# A nanobody against the host range and adsorption protein

The starting design is a nanobody that meets its target, the host range and adsorption protein, with all three CDRs and part of its framework. Nothing here is measured in a laboratory: structures and outcomes alike are computed.

Target sequence: MDARFFLKEPGEPTEGIDRLMKAHWITNPAFHRYHTYEGWLSTVRELIESNYRAEGFLVGTSGQAFAATIWMPVLDLHYGEVAYPIAHVVDPFWQGNVEVLRSVSKLRRECVYHLGVDRYLDVKHISDREQRQRLRSING

Starting design: QVQLVESGGGLVQPRGSLRLSCAASGFISDYGAISWYRQAPGKEREMVSTINLKRDRTNYSDSVKGRFTISRDNAKNTVYLHMNSLKPEDTAVYYCNAGGNYDDPWGQGTQVTVSS

Predicted complex (target, then binder):
């Protein structure tokens, strides 16, 4: 299990995520309501690649990511400048693994620190009509 | 291609000050971020401070916030860590690294020792 971290400019590609995004699509049928897989994947890549961002990955022996945490700085009317999650995904096979979850949390901290902010929005999808956002501090 | 060299460490008394330097090959404006890490004997390397050079933003770990300041001097291609109110717990080897690349070799670092 290798950890990789990148700061990327708008227009720079993200690589090695196709297998992870397919698994994420399959396990989240809410995406199918408004998208085809190819249309959804294109949207995912556009959201990632059109933004200045920090990308953190856990990669296996194949070089494909099995966890990704990708963050961009945003301005929020209530909280000021914070990190927003473009993607925070763990392959379902690994979601019960404590070491993987600890490693992803460490990568999230690195992403937020290197963006130069000290708070992030923790976003959960509660239902097909409801999201919960919570402000969290990296220093927590 | 990126070469960062740490300097400025030394022995200081508690509540003393030091300035560490991270000298870069080429222009520091070409880097995404430059970060300071430290490692005490028997401990994991930990992040101390970072400067995001594209966004001109800084960040600090809780253990140093309010005591340390990271800054840059583009003309000298150097990032500084100004350390004030030093404590014995700050004793470590300090490393600088170009943020966003974990696989770069770490340099030898610069030793900071705060005697009690």
């Amino acid at each position: 299990m290798d950890a990789r971290f990148f700061l990327k400019e708008p227009g720079e590609p993200t690589e090695g995520i196709d297998r992870l995004m397919k698994a994420h699509w399959i396990t989240n049928p809410a995406f199918h309501r408004y998208h085809t897989y190819e249309g959804w994947l294109s949207t995912v890549r556009e959201l990632i690649e059109s933004n200045y961002r920090a990308e953190g990955f856990l990669v296996g022996t194949s070089g494909q990511a099995f966890a990704a945490t990708i963050w961009m700085p945003v301005l929020d009317l209530h909280y000021g400048e914070v990190a927003y999650p473009i993607a925070h995904v763990v392959d379902p096979f690994w979601q019960g693994n404590v070491e993987v979850l600890r490693s992803v949390s460490k990568l999230r901290r690195e992403c937020v620190y290197h963006l130069g902010v000290d708070r992030y929005l923790d976003v959960k999808h509660i239902s097909d009509r409801e999201q919960r956002q919570r402000l969290r501090s990296i220093n927590g | 291609q990126v070469q960062l060299v740490e300097s400025g460490g030394g022995l200081v008394q508690p509540r003393g000050s030091l300035r560490l330097s991270c000298a870069a090959s080429g222009f520091i404006s070409d880097y995404g971020a430059i970060s300071w890490y430290r490692q005490a004997p028997g401990k994991e390397r930990e992040m101390v401070s970072t400067i995001n050079l594209k966004r001109d933003r800084t960040n600090y770990s809780d253990s140093v916030k309010g005591r340390f300041t990271i800054s840059r001097d583009n003309a000298k291609n150097t990032v500084y860590l100004h350390m004030n109110s030093l404590k014995p717990e700050d004793t470590a080897v300090y490393y600088c690294n170009a943020g966003g690349n974990y696989d770069d070799p770490w340099g030898q670092g610069t030793q900071v020792t705060v005697s009690s």

Numbering is sequential along each chain and follows no antibody scheme. The binder's S35, M47, T50 and N52 gather around target H114, near the end of a helix. In CDR2, R55 and R57 form salt bridges with target E81. Framework Y37 and Y102 of CDR3 hydrogen-bond to target E110, and framework D62 to target N139. Each design is built on the best one so far, the incumbent, and compared with it.

## Around the target helix

The binder bearing N59W is predicted to fall far short of the incumbent. In CDR2, N59 rests against target Y113 and hydrogen-bonds to the backbone of V117. With tryptophan there, the binder cannot be placed reliably, perhaps because the indole is too large for the space beside the helix.

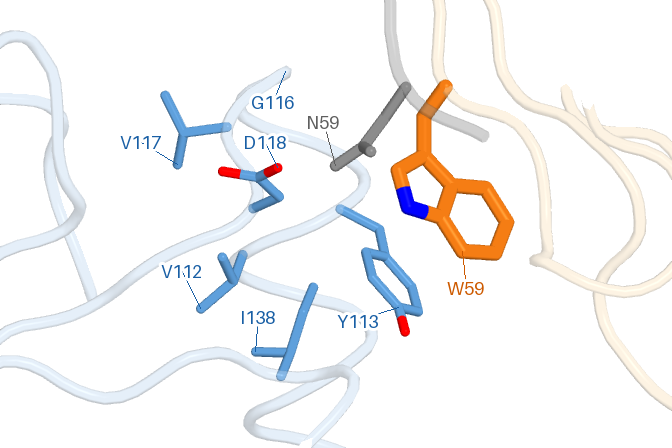
N59W near target Y113, G116 and V117, with the old side chain gray, the new one orange and target residues blue. In every panel, a dashed line is a polar contact in that particular model; the discussion ignores those that don't recur across predictions.

The next design carries A33M and S35A in CDR1, and its computed binding is much poorer. Binder A33 only grazes target L7 and H114, while S35 hydrogen-bonds to H114. No dependable complex emerges after the change. Crowding by methionine and loss of the serine hydroxyl are both plausible causes.

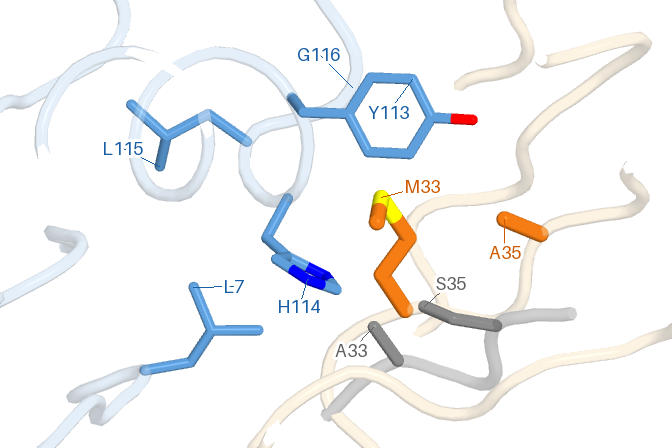
A33M and S35A beside target L7, Y113 and H114.

Together, G100I and Y102W in CDR3 are expected to leave the complex about as strong as before. Isoleucine, like the glycine it replaces, hardly meets the target. Tryptophan gives up tyrosine's hydrogen bond to target E110 and its contact with F5, but adds packing against K106 and L107. Binder D103 also comes near the like-charged target D2. Gains and losses may cancel, and neither mutation is kept.

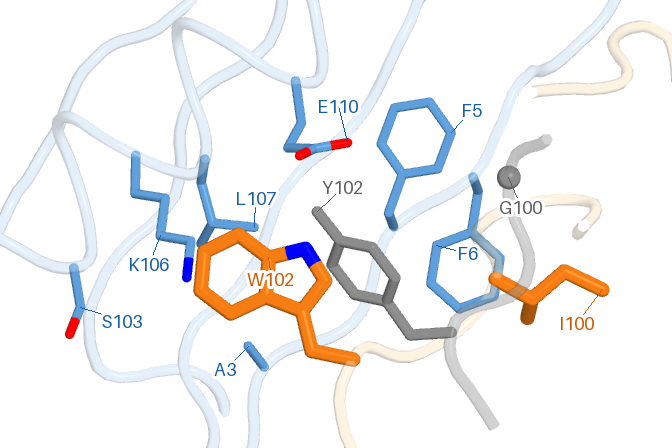
G100I and Y102W with target F5, K106, L107 and E110.

## CDR2 and the flanking loops

If N52F and N101Y are made, predicted binding is far poorer. N52 in CDR2 hydrogen-bonds to target Y52 and the backbone of H114, whereas N101 in CDR3 merely brushes target F5. The variant has no well-defined placement. Phenylalanine cannot supply those hydrogen bonds, which makes it the likelier cause, although it is not tested alone.

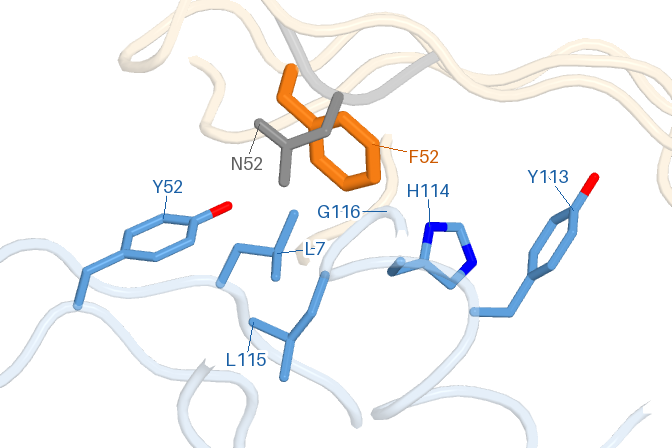
N52F among target Y52, H114 and L115.

The binder bearing R55Y is computed to underperform the incumbent by a wide margin. Besides its salt bridge with target E81, R55 lies against target Y52 and P73 and hydrogen-bonds to the backbone of L115. Tyrosine offers a surface for packing but no positive charge, and the modelled complex becomes uncertain.

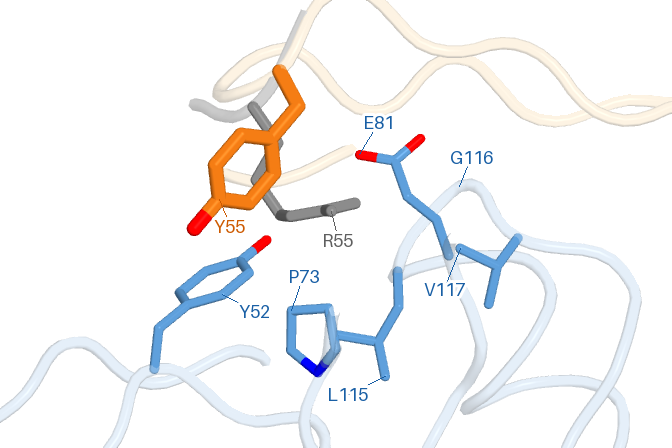
R55Y facing target Y52, P73, E81 and L115.

A design carrying R55S likewise falls far below the incumbent in predicted binding. It too lacks a reliable placement. Since neither a large aromatic nor a small polar residue substitutes, the site appears to need arginine's combination of reach, charge and hydrogen-bond donors.

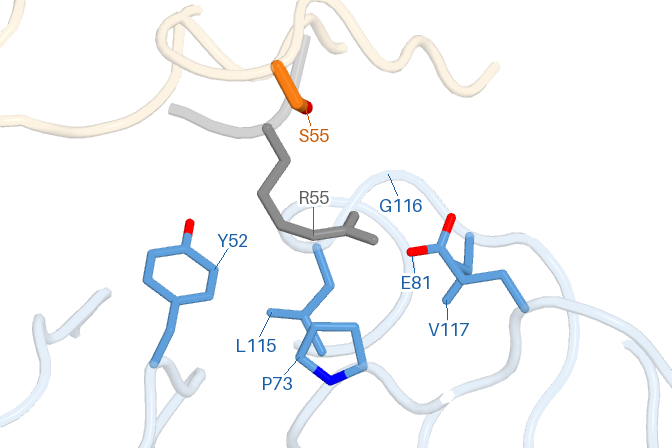
R55S laid onto the earlier design's pose, near target P73, E81 and L115.

G32V with N52A is expected to weaken the complex greatly. G32 in CDR1 makes only glancing contact with target L7, and alanine removes the amide through which binder N52 reaches target Y52 and H114. No clear binding mode remains. The result again suggests that the amide matters, though valine may also disturb a loop suited to glycine.

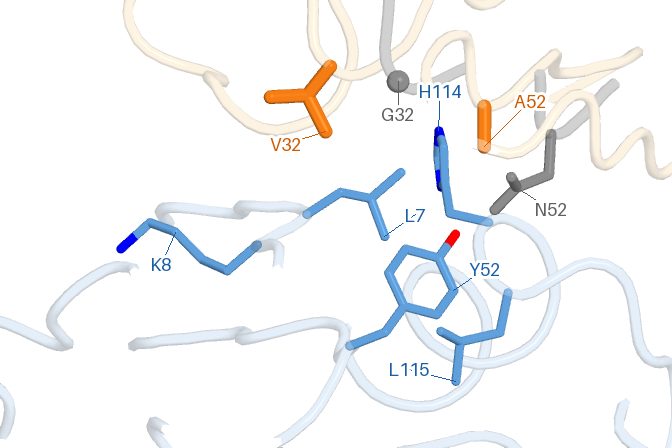
G32V and N52A with target L7, Y52 and H114.

If G32A and Y102K are made, modelled binding is poorer. Alanine adds a methyl group near target L7, and lysine replaces the ring that lies against target A3, F5 and E110. Lysine could in principle pair with E110, but the structure is too uncertain to show this. The starting design remains the incumbent.

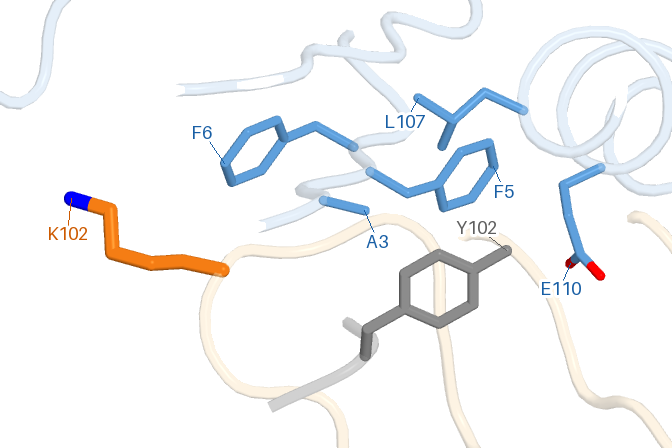
Y102K laid onto the earlier design's pose, near target A3, F5 and E110.

## The helix end and the amino-terminal segment

The binder bearing A33S and N59V is predicted to outperform the incumbent. Serine turns a marginal contact with target H114 into a hydrogen bond. Valine loses asparagine's bond to the backbone of target V117 but fits along Y113, G116, V117 and D118. Elsewhere, binder Y37 gains a hydrogen bond to target H114, binder N52 settles against target L115, and binder D103 approaches target D2. Compact residues seem to suit both positions, although the credit cannot be divided. Both mutations pass into the new incumbent.

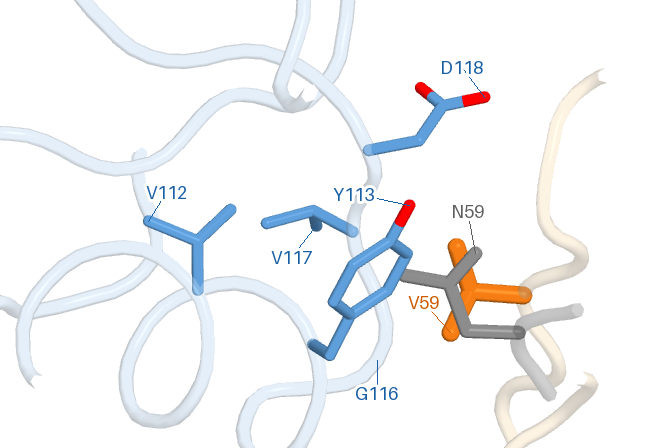
N59V against target Y113, G116, V117 and D118.

A design adding S33L and K54R does far worse than this incumbent in computed binding. Leucine removes the hydroxyl that bonds to target H114, while arginine replaces a CDR2 lysine that scarcely reaches target E9 and Y52. The binder no longer has a convincing position. Bulk at position 33 is a reasonable suspect, as it is in the methionine design.

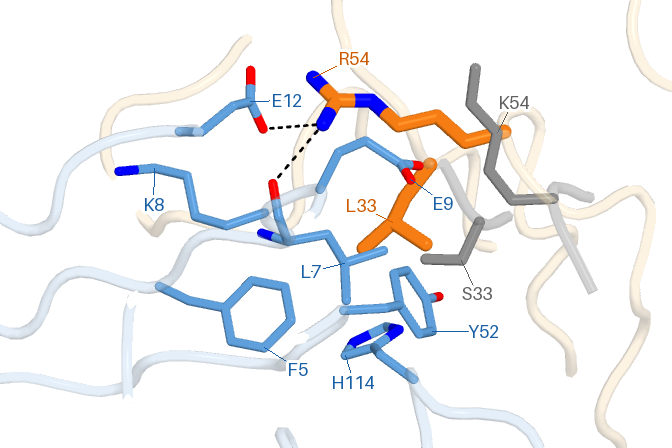
S33L and K54R near target L7, E9, Y52 and H114.

D103H is expected to leave the strength of the complex essentially unchanged. This CDR3 mutation replaces a like-charge encounter with target D2 by a hydrogen bond to it. The chemistry looks favorable, so the contacts do not explain the lack of gain, and the binder keeps D103.

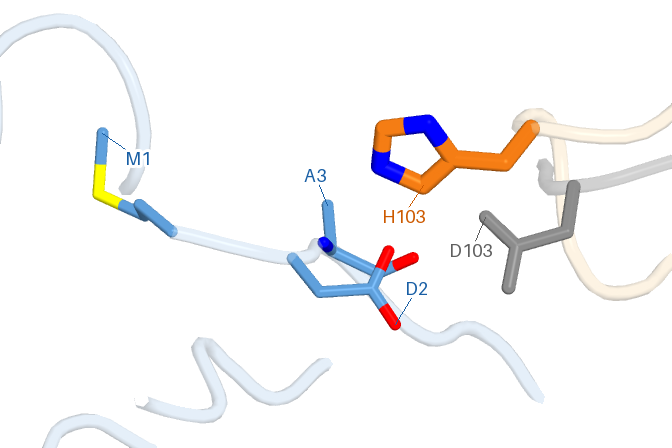
D103H beside target M1, D2 and A3.

If S33Q is made, binding is predicted to be much poorer. Serine's hydrogen bond to target H114 gives way to a complex that cannot be modelled with confidence. Here position 33 is changed alone, and because glutamine can also form hydrogen bonds, size is the probable difficulty. That reading fits the methionine and leucine designs too.

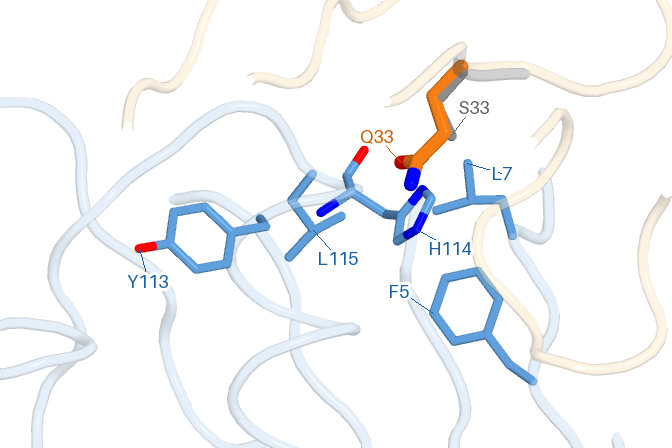
S33Q laid onto the earlier design's pose, near target L7 and H114.

## The acidic residues and the target strand

The binder bearing R55T and Y102R is computed to underperform the incumbent. Threonine retains only a faint contact with target L115, losing the salt bridge to E81 and the packing against Y52 and P73. Binder R102 keeps contact with target F5, leaves A3 and forms a salt bridge with E110. Binder R57 gains packing against target E81, while binder Y37 loses its packing against target E110. The new contacts apparently do not repay the loss of R55.

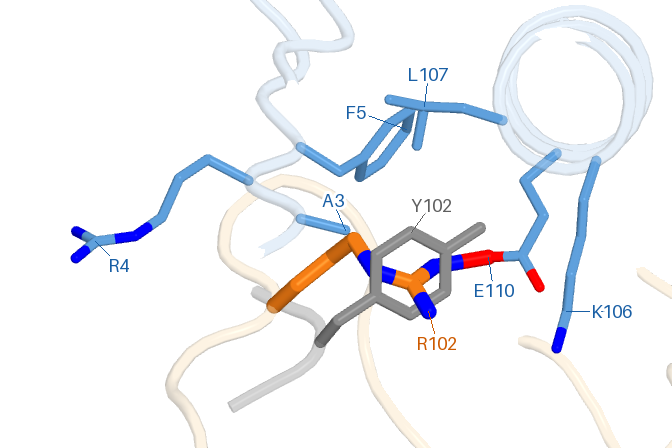
Y102R with target A3, F5 and E110.

The design carrying K54R and Y102H far surpasses the incumbent in predicted binding. Where lysine hardly makes contact, binder R54 lies against target E9 and Y52 and forms a salt bridge with E9. Histidine exchanges tyrosine's contacts with target A3 and F5 for one with R4, and binder Y37 leaves target E110 and H114 to hydrogen-bond with Y113. The salt bridge is an attractive explanation, but neither mutation is isolated. Both are carried forward, and the presence of R54 here points to S33L as the trouble in the earlier pair.

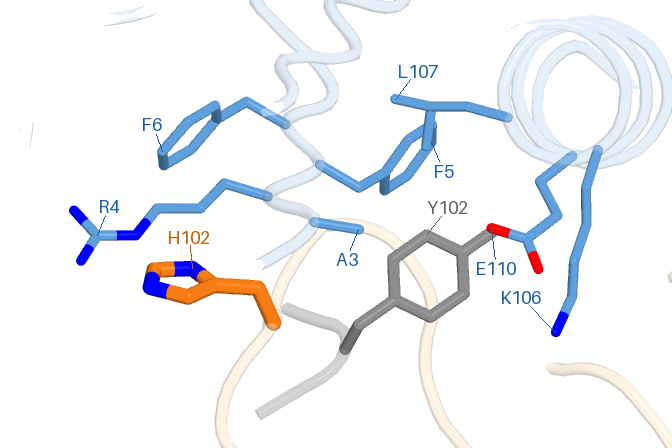
Y102H near target A3, R4, F5 and E110.

N52V with V59L is expected to weaken the complex severely. Valine cannot reproduce the side-chain hydrogen bonds of binder N52 to target Y52 and H114. Leucine lengthens a side chain already resting on target Y113, G116 and V117. The variant finds no trustworthy placement, and either change could be responsible.

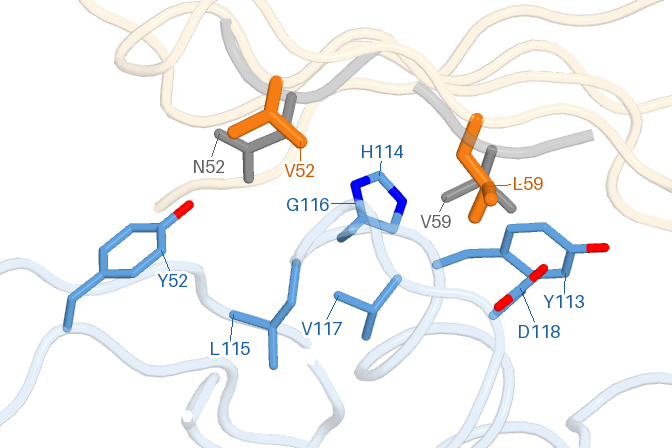
N52V and V59L among target Y52, Y113, H114 and V117.

If G99S is made, predicted binding is better. In CDR3, G99 only skims target F5 and H114, whereas serine sits against F5. A small side chain plausibly fills spare room beside the target strand, and the mutation is kept.

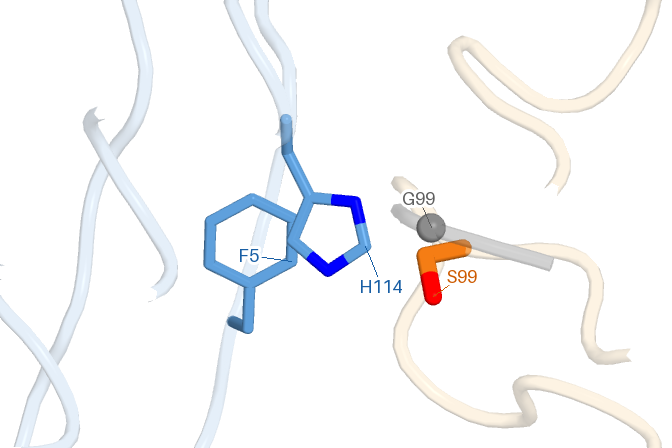
G99S beside target F5 and H114.

## The interface as a whole

The best design combines A33S, K54R, N59V, G99S and Y102H. It is predicted to bind far better than the starting design, and its interface is modelled with confidence.

Final design: QVQLVESGGGLVQPRGSLRLSCAASGFISDYGSISWYRQAPGKEREMVSTINLRRDRTVYSDSVKGRFTISRDNAKNTVYLHMNSLKPEDTAVYYCNASGNHDDPWGQGTQVTVSS

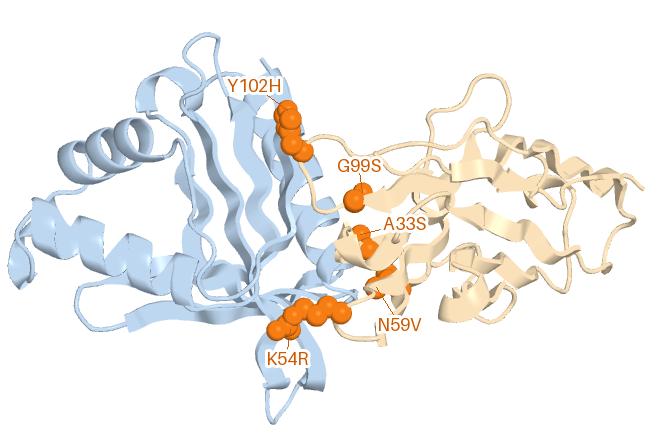
The final complex, with the target pale blue, the binder pale orange and side chains that differ from the start as orange spheres.

The predictions favor a binder that surrounds the end of the target helix. A small hydroxyl-bearing residue at binder position 33 and an amide at 52 hydrogen-bond to target H114. Binder Y37, M47 and T50 cover target Y113, and a compact valine at 59 extends that packing onto the following loop. Around this center, arginines at binder positions 54, 55 and 57 meet target E9 and E81, while framework D62 and K65 engage target N139 and D118, respectively. CDR3 follows the target strand, with S99 against target F5, H102 against target R4, and G100 in a backbone hydrogen bond with target L7.

The predictions disfavor long side chains at binder position 33, tryptophan at 59 and replacement of R55. Every design that gives up N52 or puts lysine or arginine at 102 also fares worse, though always alongside a second mutation.